Researcher: The target is a DUF2203 family protein from Planctomycetota: MAASKSALAKKYYTAAEANATLPLVRSIVRDITELAADLRERQDRLSRLRPKQRTVMSDAHHEELAQALADFERDQERLVDYERELKKLGVELKDYFTGLIDFPCLMDGREVYLCWRYGEPEVAYWHELHAGFQGRQKLKPALSKK

The starting design is an 89-residue minibinder: SKDEILDIADRLADALADQLKGELSDEEIADRVKEAAEELKEVNPEISEEVEEYLEEIEEADSPNALWNIVLSLDIYVMQKALEILKNQ

Structure prediction before any mutation:
Amino acid sequence: MAASKSALAKKYYTAAEANATLPLVRSIVRDITELAADLRERQDRLSRLRPKQRTVMSDAHHEELAQALADFERDQERLVDYERELKKLGVELKDYFTGLIDFPCLMDGREVYLCWRYGEPEVAYWHELHAGFQGRQKLKPALSKK
Amino acid sequence: SKDEILDIADRLADALADQLKGELSDEEIADRVKEAAEELKEVNPEISEEVEEYLEEIEEADSPNALWNIVLSLDIYVMQKALEILKNQ
């Protein structure tokens, strides 16, 4: 029935608004996807640096691992900061690695998502709230021009 | 013990690797991580409050991104504790 009074007003995008915002979103998502890919690669390398049971670590090995963990933590904080910037725009990041973004949208009075993936030239798809990327449909030309 | 903490760190690293490969659902990943975190509280009670904060974040996670960030943070935390223990050798 009525929404909680404590809920903040949600921003809804038209396709035109989403596409007008896209240059900024694309720039942030590029930074996110690059950092996430780097962190994933470093995580794999970190798994090889992990001490095994019964391992005696040299001071040099200990310092190398400690530095890698500190660098990792700092860069993870940067990733969180990028995601927070997207939240200020009212868009939802769904996948760090592919750069999947949903823009809240009202279509004929019903809530849906406009869907964009990093690398696509424009916001051209939508899906039902729970359908996700796999259930997305192409916007009709009349809807995308707005 | 140090061996138990290292084993828990390995299990967290394995969960992260499996999530990236898409072999497990987010719920399955969260379940594995919760099990490892509960075991961590038993093995090292002095960090129980910190570990409980991670468990609360996992329950509140509403996306694969949020879950990945929380599990990664926990893995880093556990590895840092493991390094403190190994330094005494």
């Amino acid at each position: 029935m009525a929404a909680s009074k404590s809920a903040l007003a949600k921003k809804y995008y038209t396709a035109a608004e989403a596409n007008a915002t896209l240059p900024l979103v694309r720039s942030i998502v590029r930074d996110i996807t690059e950092l996430a890919a780097d962190l994933r690669e470093r995580q794999d390398r970190l798994s090889r640096l992990r001490p095994k049971q019964r391992t005696v670590m040299s001071d040099a090995h200990h310092e190398e691992l400690a530095q890698a963990l500190a660098d990792f933590e700092r860069d993870q904080e940067r990733l969180v900061d990028y995601e927070r910037e997207l939240k200020k725009l009212g868009v939802e990041l769904k996948d760090y690695f592919t750069g999947l973004i949903d823009f809240p949208c009202l279509m004929d009075g019903r809530e849906v998502y406009l869907c964009w993936r990093y690398g696509e030239p424009e916001v051209a798809y939508w899906h039902e709230l729970h359908a996700g990327f796999q259930g997305r449909q192409k916007l009709k030309p009349a809807l995308s021009k707005k | 013990s140090k061996d138990e903490i290292l084993d828990i760190a390995d299990r967290l690293a394995d969960a992260l690797a499996d999530q990236l490969k898409g072999e497990l659902s987010d719920e399955e990943i969260a379940d594995r991580v919760k099990e490892a975190a509960e075991e961590l509280k038993e093995v090292n009670p002095e960090i129980s409050e910190e570990v409980e904060e991670y468990l609360e974040e996992i329950e509140e996670a509403d996306s694969p991104n949020a879950l990945w960030n929380i599990v990664l943070s926990l893995d880093i935390y556990v590895m840092q504790k493991a390094l403190e223990i190994l330094k005494n050798q």

Where do they meet?

Modeller: Binder helix 4 lies along a largely helical target surface, running from Tyr96 and Phe97 past Phe72 and Gln76 to Leu69 and His62. Binder helix 1 touches target Arg40, Gln43 and the loop around Pro51. All structures and binding changes here are computed, with no measurement to confirm them.

Researcher: What happens on swapping binder asparagine 65 to leucine and tryptophan 68 to tyrosine?

Modeller: Predicted affinity is lower. Leu65 finds new packing but gives up hydrogen bonds to the target backbone at Leu93 and Tyr96, while the smaller Tyr68 loses target Leu39 and Phe97. Either swap could be responsible. The starting design remains the parent, the best so far, on which the next variant is built.

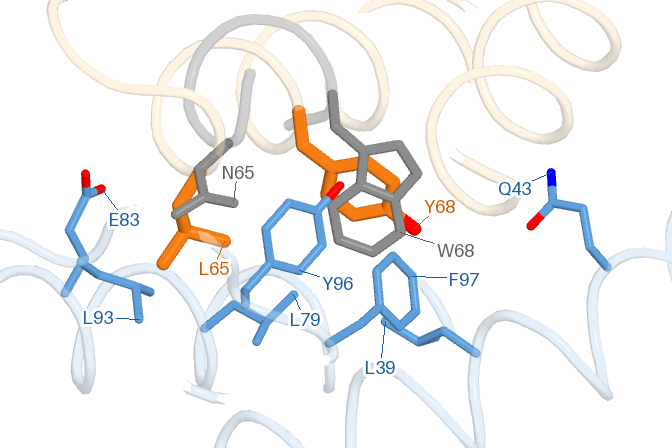
Asparagine 65 to leucine and tryptophan 68 to tyrosine, with old side chains gray, new ones orange, and target residues including Tyr96 and Phe97 blue. Only one of the repeated predictions is pictured each time, with dashes for its possible hydrogen bonds; only those that persist from model to model count as bonds in the text.

Researcher: And aspartate 3 to leucine with leucine 83 to glutamine?

Modeller: This is a far poorer predicted binder, with no reliable placement. In the parent, Asp3 touches target Gln53, and Leu83 nestles among target Met57, His62, Leu65, Ala66 and Leu69. A polar amide probably suits that mostly greasy patch badly, though neither swap is isolated.

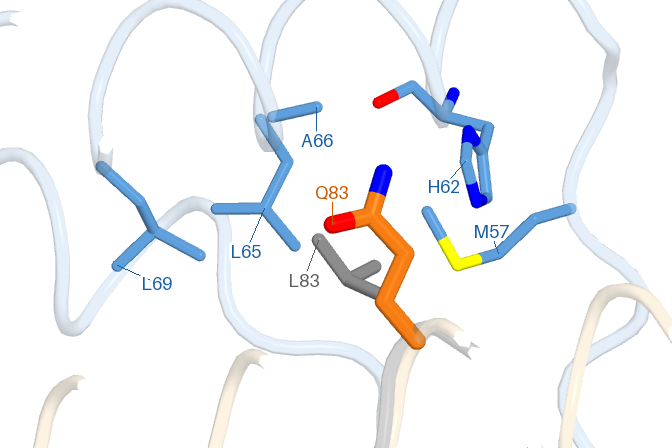
Leucine 83 to glutamine, laid onto the parent's pose beside target Met57, His62 and Leu69.

Researcher: What about aspartate 75 to phenylalanine?

Modeller: Predicted affinity is higher, and this variant becomes the parent. The helix 4 position trades a salt bridge with target Arg50 for packing against target Gln43. Covering that surface with a ring may be worth more than a charge pair that competes with water.

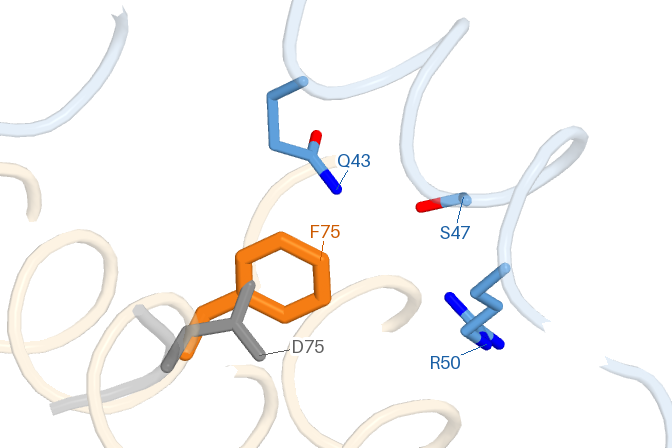
Aspartate 75 to phenylalanine near target Gln43, Ser47 and Arg50.

Researcher: Then phenylalanine 75 to lysine?

Modeller: That is predicted to be severely damaging, and no dependable complex emerges. Lysine removes the ring that rests on target Gln43 and may bring positive charge too near target Arg50.

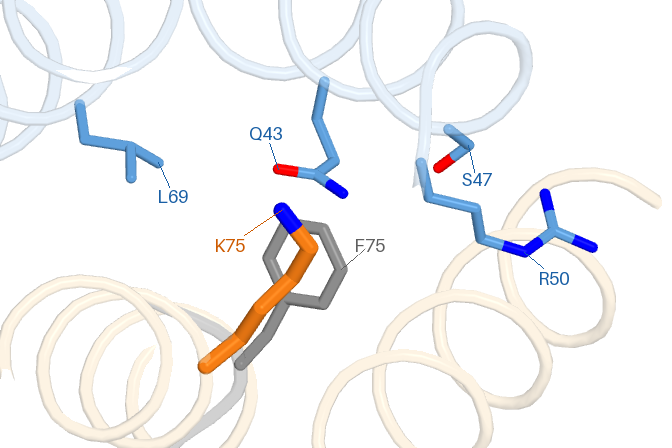
Phenylalanine 75 to lysine with target Gln43, Arg50 and Leu69.

Researcher: How does alanine 9 to proline fare?

Modeller: It is a poorer predicted binder. Ala9 only grazes target Arg50, and Pro9 makes no lasting contact, while binder Met79 also loses Arg50. Proline lacks the backbone hydrogen a helix needs, so it may distort helix 1.

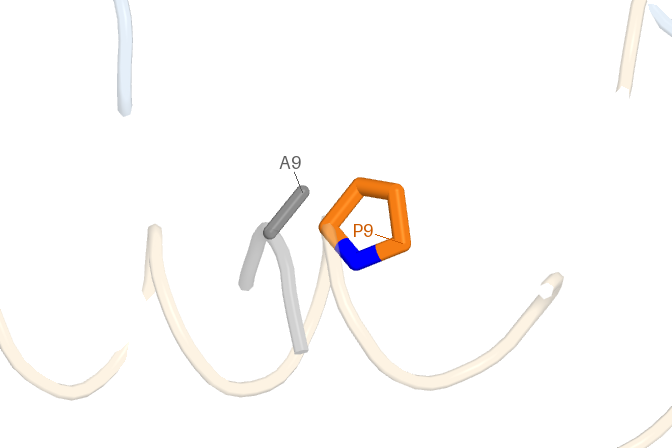
Alanine 9 to proline, with the parent laid onto the new pose.

Researcher: And alanine 9 to arginine?

Modeller: Predicted affinity is much lower, and the binder's position is uncertain. A long, positive side chain could crowd or repel target Arg50. Both variants suggest that a small, helix-friendly residue belongs here.

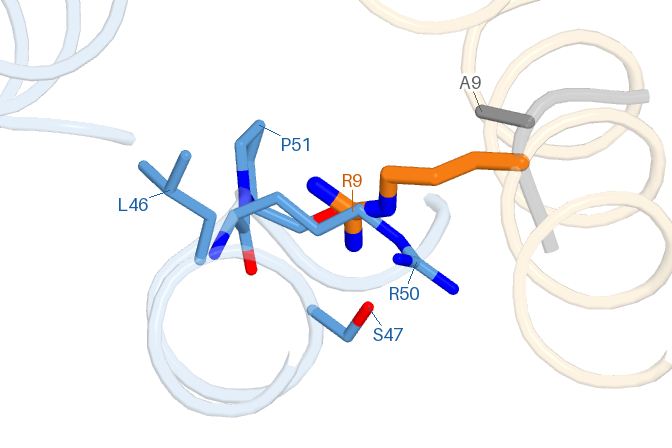
Alanine 9 to arginine, laid onto the parent's pose near target Leu46, Arg50 and Pro51.

Researcher: What does aspartate 3 to tryptophan do?

Modeller: It is predicted to be damaging. Near the start of helix 1, contact with target Gln53 gives way to packing against target Arg54. That exchange alone doesn't explain the decline.

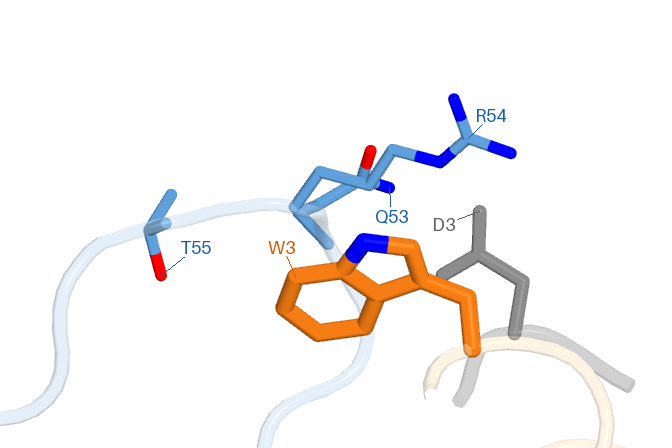
Aspartate 3 to tryptophan beside target Gln53 and Arg54.

Researcher: Leucine 16 to lysine together with lysine 87 to glutamine?

Modeller: The pair gives a much poorer predicted binder. Both positions keep their target partners, Gln43 and His62 respectively. Elsewhere, helix 1 gains salt bridges to target Arg50 and Arg54, but binder Leu20 leaves target Phe97 and binder Met79 leaves Arg50. The lost packing may outweigh the new charge pairs.

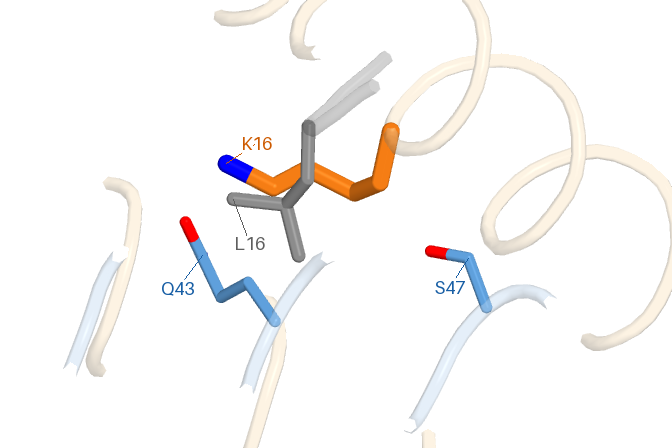
Leucine 16 to lysine near target Gln43 and Ser47, with the parent laid onto the new pose.

Researcher: What about lysine 87 to arginine?

Modeller: It is predicted to be tolerated, with essentially no change. Binder Arg87 still leans on target His62 and adds a salt bridge to target Glu63, perhaps too exposed to help. The parent keeps lysine.

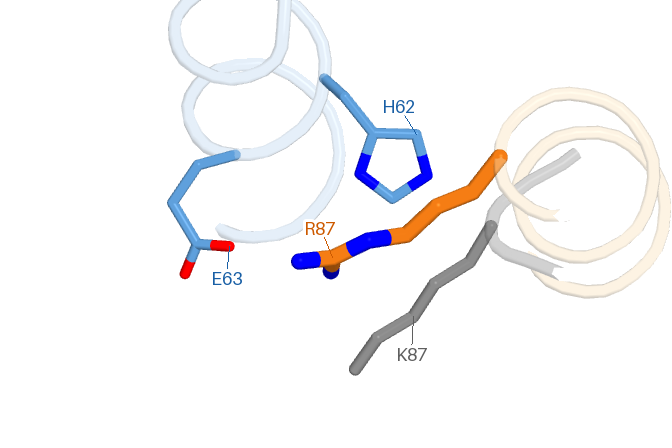
Lysine 87 to arginine with target His62 and Glu63.

Researcher: And asparagine 65 to arginine with leucine 83 to serine?

Modeller: Predicted affinity is far lower, without a trustworthy bound arrangement. The swaps alter both ends of helix 4: Asn65 bonds to the backbone of target Tyr96, and Leu83 fills the patch around target Met57. Small, polar serine would probably leave that patch uncovered, but arginine may share the blame.

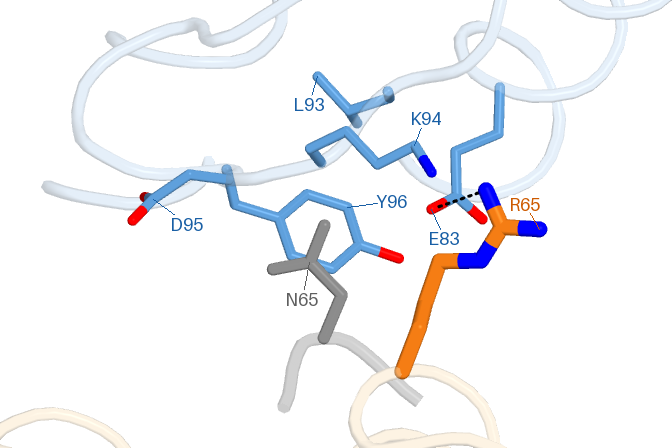
Asparagine 65 to arginine near target Glu83, Asp95 and Tyr96.

Researcher: How about leucine 16 to aspartate and leucine 72 to glutamate?

Modeller: Together they are predicted to be very damaging. Asp16 still touches target Gln43. Binder Leu72 sits against target Gln43, Phe72 and Gln76, whereas Glu72 merely brushes Gln76, and binder Phe75 loses its packing too. Placing charge in the middle of the interface is a likely cost.

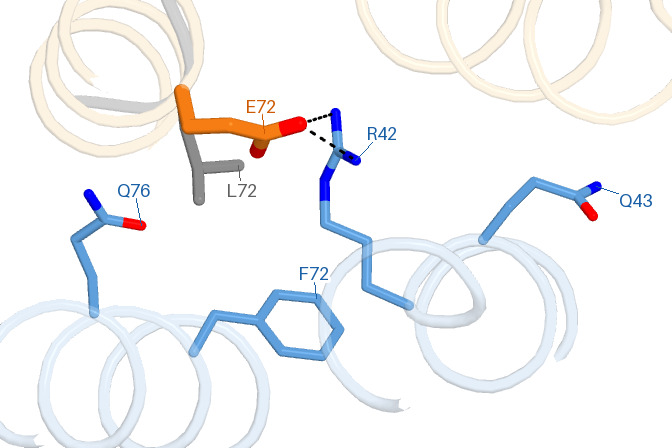
Leucine 72 to glutamate with target Gln43, Phe72 and Gln76.

Researcher: Leucine 72 to phenylalanine with alanine 82 to asparagine?

Modeller: This is a far better predicted binder, and both swaps enter the parent. Binder Phe72 keeps leucine's partners and also reaches target Leu39, while position 82 has no stable target contact before or after. Helix 1 gives up some packing through Leu16 and Leu20, but its Asp10 gains a backbone hydrogen bond with target Arg50, and its Asp14 forms salt bridges to target Arg50 and Lys52. Fuller packing by the ring is the likelier cause, although no variant isolates it.

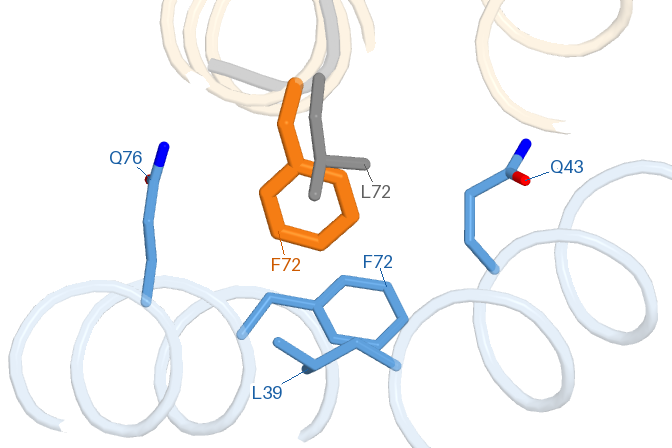
Leucine 72 to phenylalanine among target Leu39, Gln43, Phe72 and Gln76.

Researcher: What follows from leucine 6 to serine with phenylalanine 72 to leucine?

Modeller: Predicted affinity is much lower. Position 6 exchanges packing on target Gln53 for hydrogen bonds to target Arg50. Leu72 falls short of target Leu39, and the loop contacts of binder Asp10 and Asp14 disappear. That fits a role for the ring, though serine may contribute.

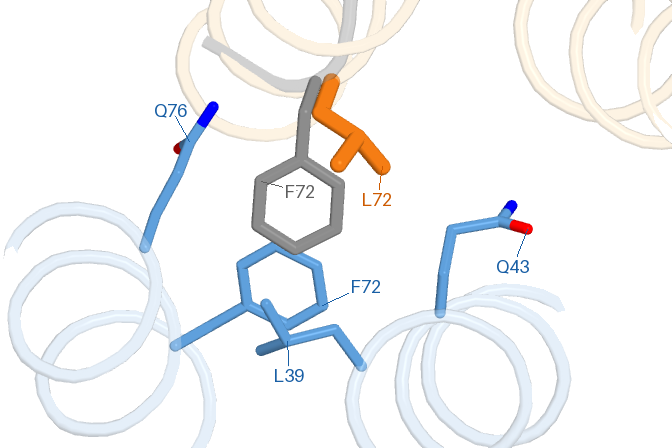
Phenylalanine 72 to leucine among target Leu39, Gln43, Phe72 and Gln76.

Researcher: And tryptophan 68 to tyrosine by itself?

Modeller: The swap is predicted to be highly damaging. Trp68 spans target Leu39, Tyr96 and Phe97. Tyr68 retains only Phe97 and hydrogen-bonds to target Arg40, with the binder sitting differently. Tryptophan's broad double ring seems to hold this end in place.

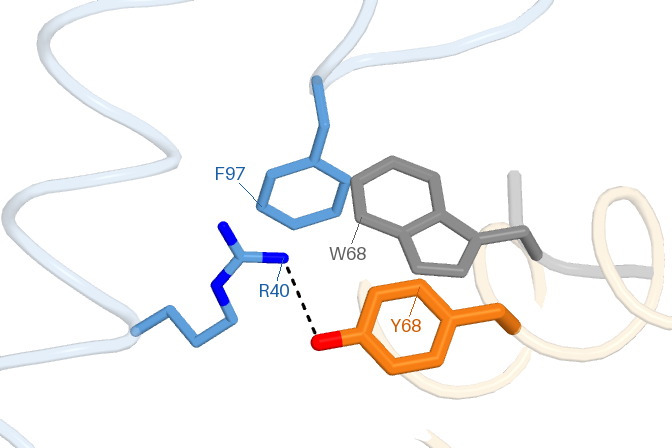
Tryptophan 68 to tyrosine near target Arg40 and Phe97, with the parent laid onto the new pose.

Researcher: What about lysine 2 to valine with glutamine 80 to arginine?

Modeller: That variant is a poorer predicted binder. Position 2 makes no persistent contact either way. Position 80 trades packing on target Leu69 for a salt bridge to target Glu73. Binder Leu20 regains packing, but Asp10 and Asp14 let go of the target loop, which may cost more than these gains repay.

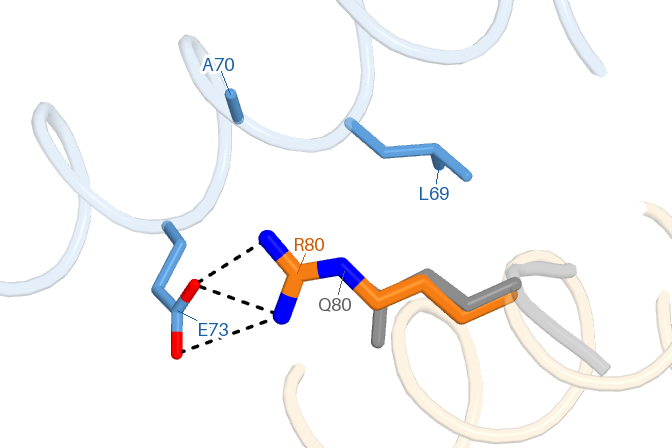
Glutamine 80 to arginine beside target Leu69 and Glu73.

Researcher: How does lysine 87 to methionine do?

Modeller: Predicted affinity is far lower. Binder Lys87 rests on target His62, but Met87 lands on target Ala36, Tyr96 and Phe97, at the opposite end of the site. An extra greasy side chain may encourage this different docking.

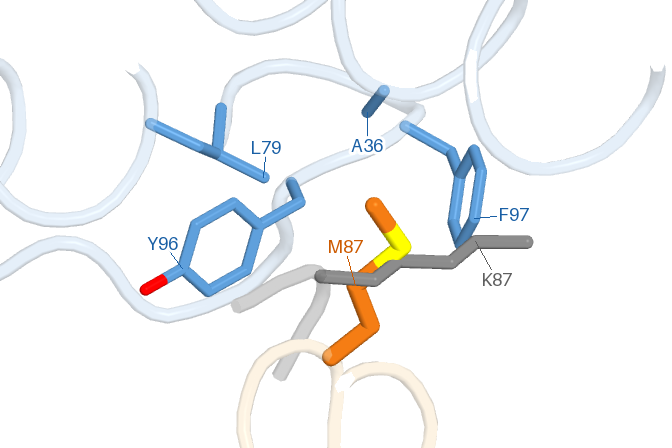
Lysine 87 to methionine near target Ala36, Tyr96 and Phe97, with the parent laid onto the new pose.

Researcher: And leucine 20 to isoleucine with methionine 79 to leucine?

Modeller: These are predicted to be damaging. Ile20 packs against target Arg40 and Phe97, replacing a backbone hydrogen bond with Arg40 and contact with target Gln43. Leu79 keeps target Leu69 but misses Leu46 and Arg50, and binder Asp10 and Asp14 again lose their hold on the loop. Methionine's reach may matter, as may isoleucine's weaker preference for helices.

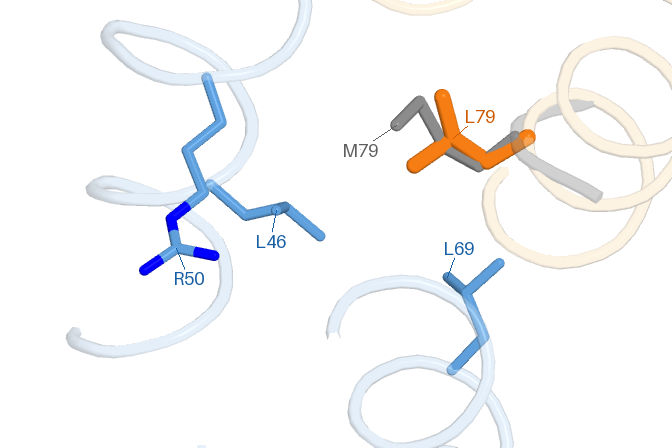
Methionine 79 to leucine with target Leu46, Arg50 and Leu69.

Researcher: Which design is best overall?

Modeller: The one carrying aspartate 75 to phenylalanine, leucine 72 to phenylalanine and alanine 82 to asparagine. Its interface is confidently modelled, and its predicted affinity is far higher than the starting design's: SKDEILDIADRLADALADQLKGELSDEEIADRVKEAAEELKEVNPEISEEVEEYLEEIEEADSPNALWNIVFSLFIYVMQKNLEILKNQ

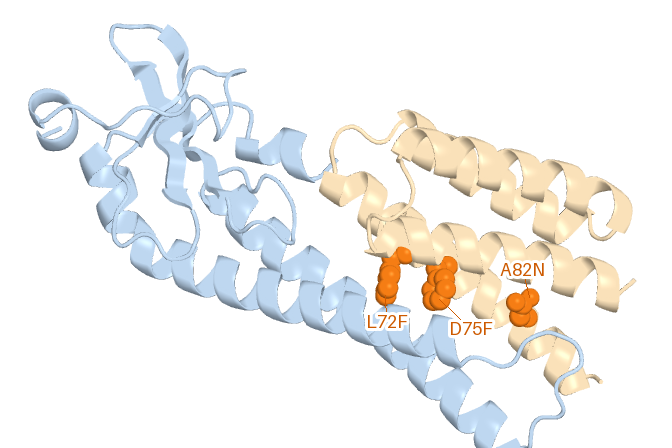
The whole final complex, with the target pale blue, the binder pale orange and side chains that differ from the start as orange spheres.

Researcher: So what does this target want from a binder?

Modeller: The predictions favor a broad hydrophobic face on helix 4. That means tryptophan at 68 against target Leu39, Tyr96 and Phe97, and phenylalanines at 72 and 75 around target Gln43. Methionine at 79 reaches target Leu46 and Arg50, and leucine at 83 fills the patch by target Met57, though the evidence for 72, 79 and 83 comes from paired swaps.

Around that face, they favor keeping binder Asn65 for backbone hydrogen bonding, lysine or arginine at 87 beside target His62, and alanine at 9. Binder Asp10 and Asp14 complement the target's positively charged loop.

They argue against charge at binder positions 72 and 75, polar residues at 83, a smaller ring at 68, proline or arginine at 9, and methionine at 87. An added salt bridge is not enough to raise predicted affinity, particularly when packing is given up for it.